# Changing a helical minibinder against a DUF3368 protein

Target, a DUF3368 domain-containing protein from Actinomycetota: MTTKGLLVFDSSPLNHFARANELETLRKLVQDFECVTTKAVLSELRKGVDRYPSIAAATALDWITVVPCDDLDELYLFGHYMNRLGNSQRNAGEASVLAWAEAHSAAAYIDDQVACNVGRARGVRVHRTLQLVIAAFKGGLLTETRAQEVIRSLADADARFPQTVREDLLGWARSQDPPLL

Starting binder, 71 residues: SAKAARLAAIAKELAHELSDLMNSPEGMSDGEEKEFFKYMVRTFKANGATDKETRASLYATLEKVVELSEQ

The site is a largely helical surface of the target. Leu72, Leu75, Tyr76, Phe78 and Met82 form a hydrophobic stretch, alongside the polar His80, Asn83 and Arg84 and flanked by loops carrying Asp70, Asp71 and Asn87. The binder meets it with three helices.

All structures and binding effects here are a model's best guesses, not measurements. Each mutant is built on and compared with the reference, the best design so far.

## 1. M22F/R55D

Binder Met22, in helix 1, rests against target Met82 and Asn83, while Arg55, in helix 3, touches Asp71 and Leu72. The M22F/R55D mutant is predicted to bind about as tightly as the reference.

Phe22 contacts target Asn83 and Arg90, and Asp55 meets Leu75. Binder Tyr59 also gains Phe78, and Leu62 gains Gly79 and Met82. Gains and losses may cancel, and neither change is kept.

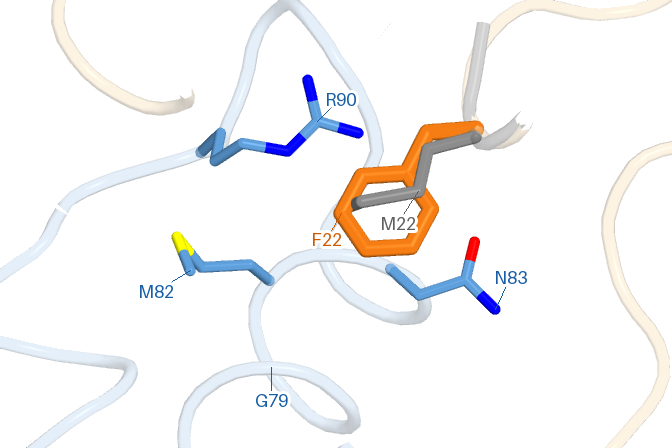
M22F near target Gly79, Met82, Asn83 and Arg90, with the old side chain gray, the new one orange and the target's residues blue. Dashes in these pictures mark polar contacts in a single prediction; a bond that most other predictions lack is treated as absent in the text.

## 2. L58D/S69F

In helix 3, binder Leu58 lies against target Leu75, and Ser69 grazes Arg90. Introduced together, L58D/S69F is a large setback for predicted binding.

The mutant cannot be placed reliably. A carboxylate beside Leu75 would be costly to strip of water, though the bulky Phe69 could also be responsible.

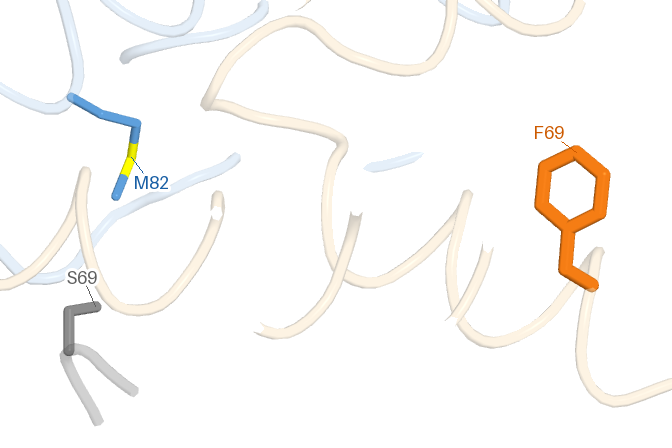
S69F, laid onto the earlier design's pose, near target Met82.

## 3. D30L/E33N

In helix 2, binder Asp30 forms a salt bridge with target Arg84, and Glu33 hydrogen-bonds to His80 and Asn83. After D30L/E33N, the binder is expected to show a large loss in affinity.

No dependable binding mode emerges. Leucine cannot form the salt bridge, a plausible cause, but its effect is not separable from that of Asn33.

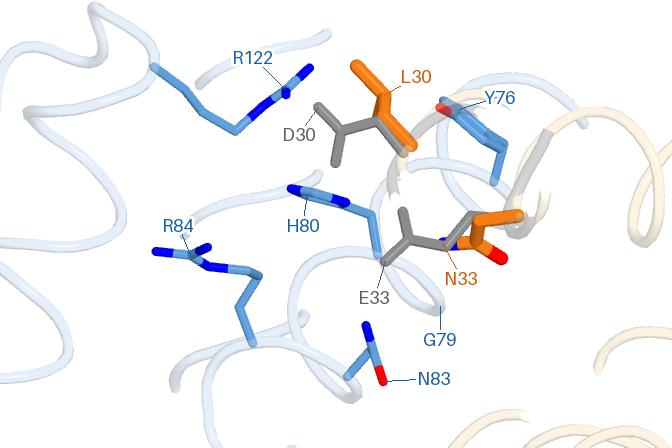
E33N and D30L with target Tyr76, Gly79, His80, Asn83, Arg84 and Arg122.

## 4. A5E

Binder Ala5, early in helix 1, has no lasting contact with the target. The A5E mutant is predicted to bind far more tightly and becomes the reference.

Glu5 makes no steady contact either. Elsewhere, binder Arg55 gains target Leu75, Ser69 gains Asn87, and Leu62 trades Leu75 for Gly79. These shifts do not clearly explain so large a gain, which may be indirect.

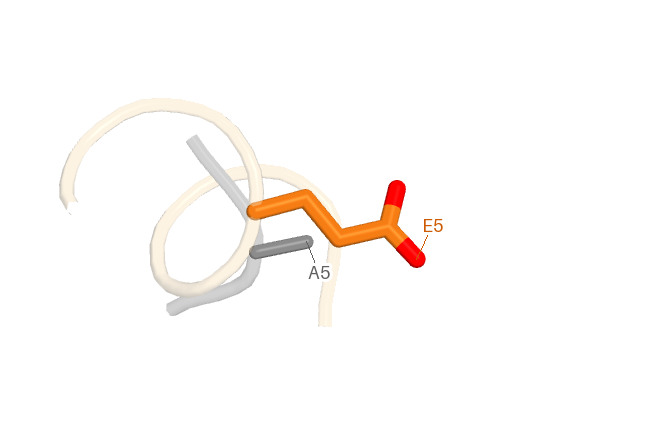
A5E, with no target residue close enough to be drawn.

## 5. L58R/V65T

Binder Leu58 touches target Leu75, and Val65, further along helix 3, just brushes Asn87. In the model, L58R/V65T is a major setback for binding.

The complex is too uncertain to read. Both mutants that put a charge at position 58 fare badly, suggesting that Leu75 needs a nonpolar neighbor, although each carries a second change.

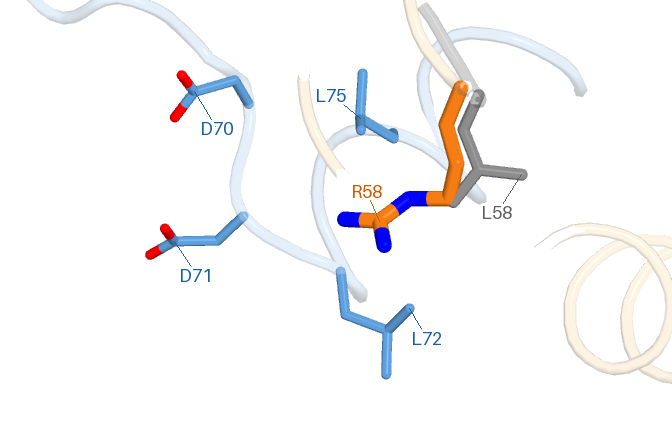
L58R with target Asp70, Asp71, Leu72 and Leu75.

## 6. F37V

Binder Phe37, in helix 2, covers target Leu72, Leu75 and Tyr76. After F37V, computed affinity falls far below that of the reference.

The model finds no convincing placement. Valine is hydrophobic but probably too short to span this patch as the ring does.

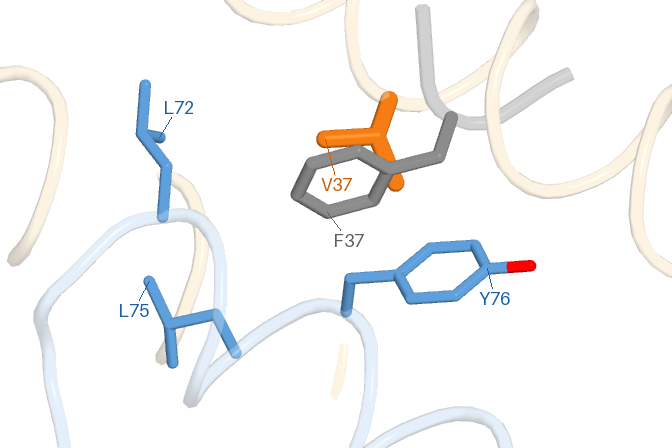
F37V with target Leu72, Leu75 and Tyr76.

## 7. M22V

In the current reference, binder Met22 leans on target Asn83. The M22V mutant is expected to bind about as tightly, so methionine stays.

Val22 retains the Asn83 contact. Unlike position 37, this one appears to tolerate a smaller hydrophobic side chain.

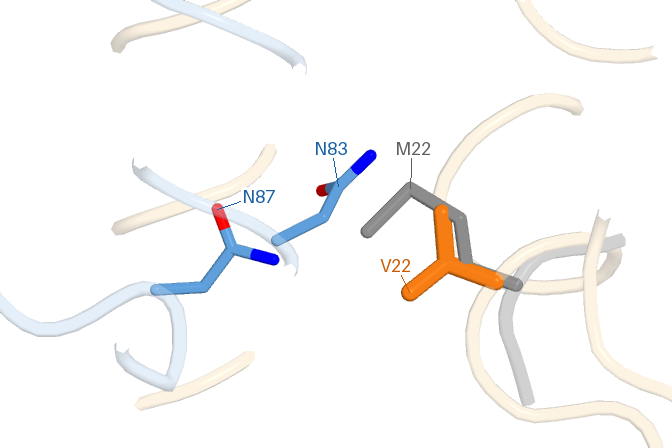
M22V with target Asn83 and Asn87.

## 8. F37N/L62K

Binder Phe37 sits on target Leu72, Leu75 and Tyr76, and Leu62, in helix 3, meets Phe78 and Gly79. F37N/L62K is a severe setback for modelled binding.

No trustworthy complex results. Both changes bring polar groups to a nonpolar surface, and either could be enough.

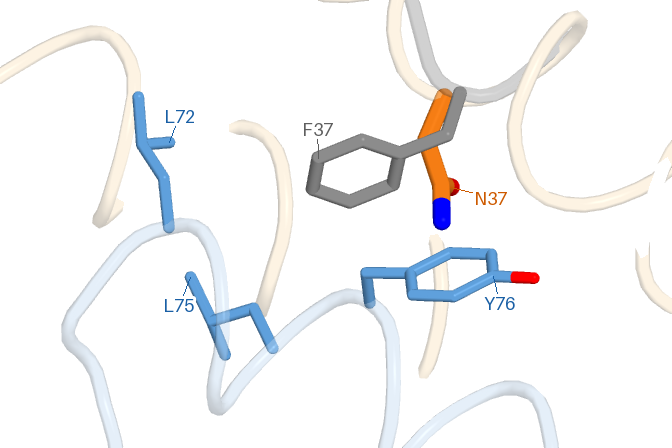
F37N, laid onto the earlier design's pose, with target Leu72, Leu75 and Tyr76.

## 9. D30W

In this reference, binder Asp30 forms salt bridges with target Arg84 and Arg122. After D30W, the binder shows a large predicted loss in affinity.

Trp30 lies against His80 and Arg122, but the salt bridges are gone. Added bulk apparently cannot replace charge pairing here, which also fits the result for D30L/E33N.

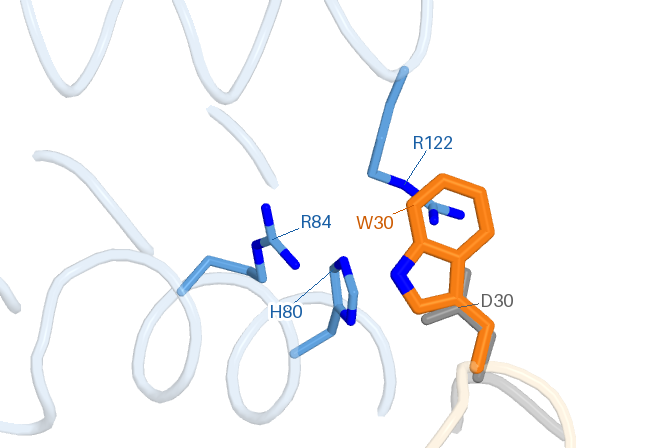
D30W with target His80, Arg84 and Arg122.

## 10. F37W

Binder Phe37 again starts against target Leu72, Leu75 and Tyr76. The F37W mutant is computed to bind about as tightly as the reference and is not kept.

Trp37 holds Leu75 and Tyr76 but loses Leu72, and binder Leu58 loses Leu75. The larger ring seems to preserve enough hydrophobic cover without improving the fit.

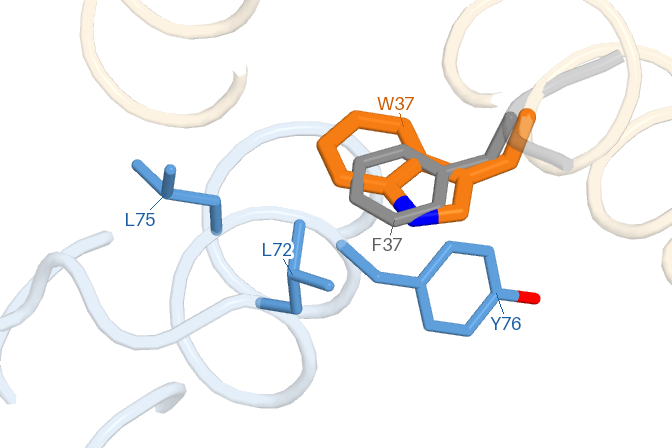
F37W with target Leu72, Leu75 and Tyr76.

## 11. V66S

Binder Val66, late in helix 3, nestles against target Asn87, Ser88 and Gln89. V66S is a clear setback for predicted binding.

Ser66 hydrogen-bonds to the backbone of Asn87 and Gln89, and to the Gln89 side chain. These bonds may merely replace bonds to water, failing to repay the loss of valine's packing.

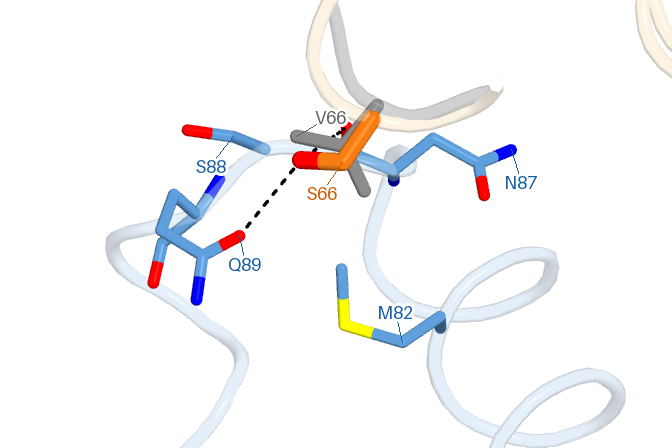
V66S with target Met82, Asn87, Ser88 and Gln89.

## 12. F37Y/R55F

Binder Phe37 contacts target Leu72, Leu75 and Tyr76. Arg55 now hydrogen-bonds to the Asp70 backbone and touches Asp71, Leu72 and Leu75. After F37Y/R55F, expected affinity drops sharply.

The binder's position becomes uncertain. Tyrosine may bury a hydroxyl, or Phe55 may suit the acidic loop poorly. Losing arginine is an incomplete explanation, since M22F/R55D was tolerated in the starting design.

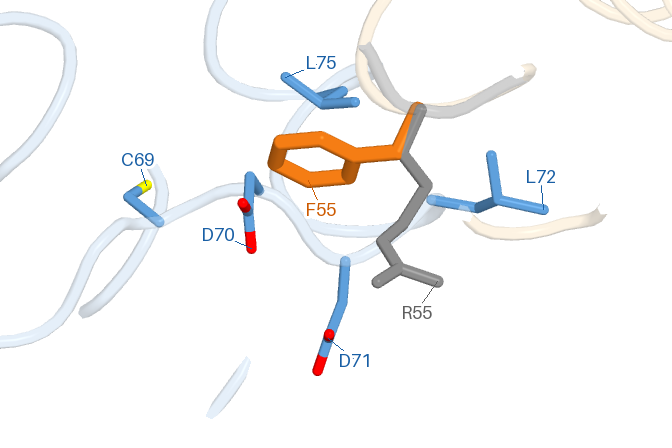
R55F, laid onto the earlier design's pose, with target Cys69, Asp70, Asp71, Leu72 and Leu75.

## 13. L21K/E33F

Binder Leu21, in helix 1, makes no steady target contact. Glu33 hydrogen-bonds to target His80 and Asn83 and pairs with Arg84. The L21K/E33F mutant is predicted to bind more tightly and becomes the reference, joining both changes to A5E.

Phe33 spreads across Tyr76, Gly79, His80 and Asn83, binder Val65 gains Asn87, and Lys21 stays clear of the target. Glycine's lack of a side chain may leave room for the ring, whose packing could outweigh the lost polar bonds. Neither change is tested alone, so the credit remains uncertain.

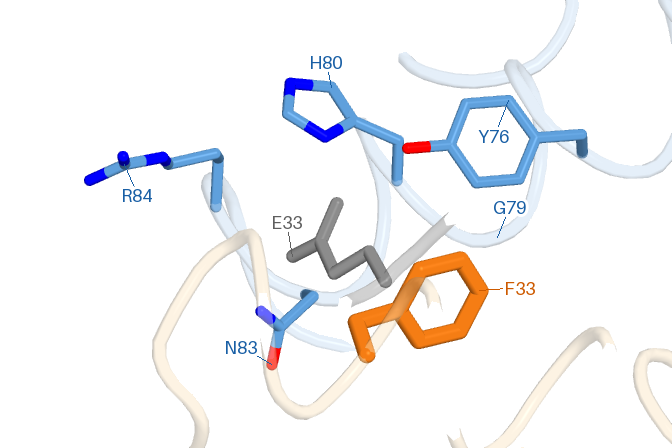
E33F with target Tyr76, Gly79, His80, Asn83 and Arg84.

## 14. K34E

Binder Lys34, in helix 2, lies along target Tyr76. K34E is neutral for computed binding, so lysine stays.

Glu34 keeps the contact, suggesting that it depends on the side chain's carbon stem more than on the sign of its charge.

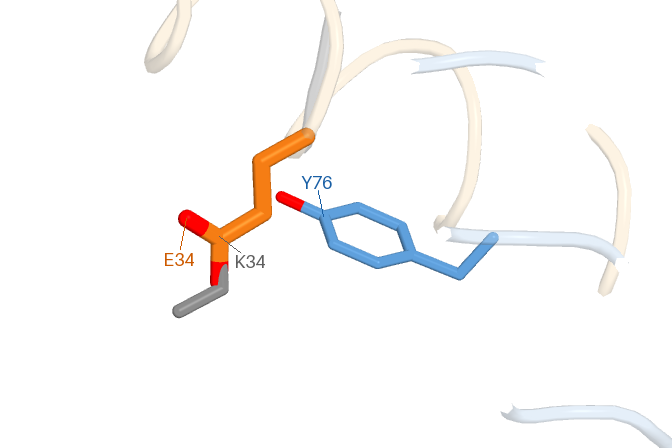
K34E with target Tyr76.

## 15. M22D/K34I

Binder Met22 touches target Met82 and Asn83, and Lys34 touches Tyr76. After M22D/K34I, the binder shows a steep loss in predicted affinity.

The model settles on no reliable arrangement. Asp22 brings charge where the tolerated residues were hydrophobic, while branched Ile34 may fit worse than flexible lysine or glutamate. Either could contribute.

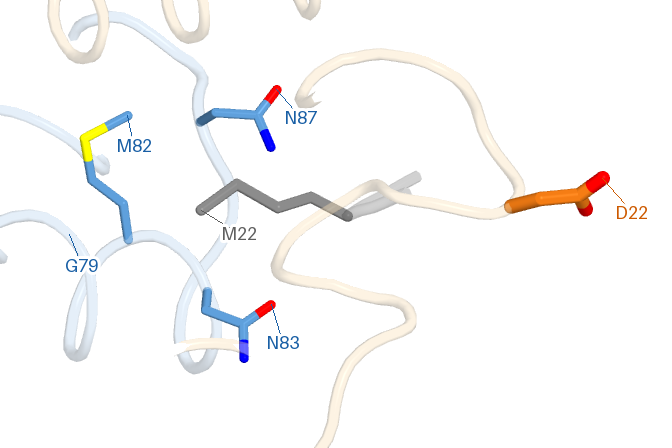
M22D, laid onto the earlier design's pose, with target Gly79, Met82, Asn83 and Asn87.

## What this target wants

The best design carries A5E/L21K/E33F. It is predicted to bind far better than the start, with a confidently modelled interface.

Final binder: SAKAERLAAIAKELAHELSDKMNSPEGMSDGEFKEFFKYMVRTFKANGATDKETRASLYATLEKVVELSEQ

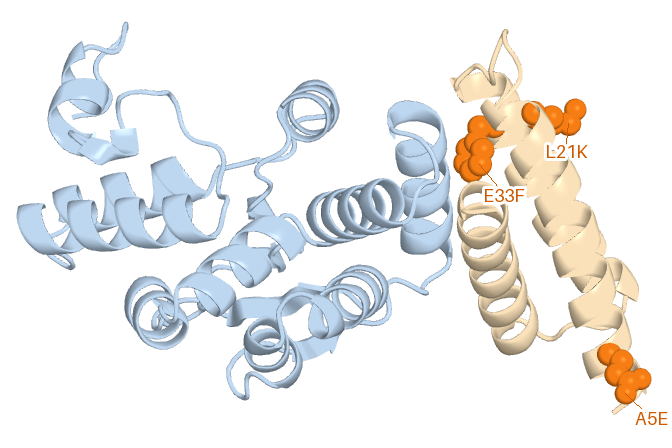
The final complex, with the target pale blue, the binder pale orange and side chains that differ from the start as orange spheres.

The predictions favor a hydrophobic center: phenylalanine or tryptophan at binder position 37, over target Leu75 and Tyr76, and valine over serine at 66. Leu58 against target Leu75, and Leu62 against Phe78, Gly79 and Met82, also look worth keeping, though that evidence comes from paired changes. Phe33, tested only with Lys21, extends the packing toward target His80 and Asn83.

At the polar edge, the predictions favor binder Asp30 paired with target Arg84. They also favor Glu5, for reasons the contacts leave unclear. Binder position 22 accepts methionine or valine, and 34 accepts either charge. They argue against shrinking Phe37, removing the acid at 30, placing charges against the hydrophobic stretch, or trading the packing of Val66 for hydrogen bonds.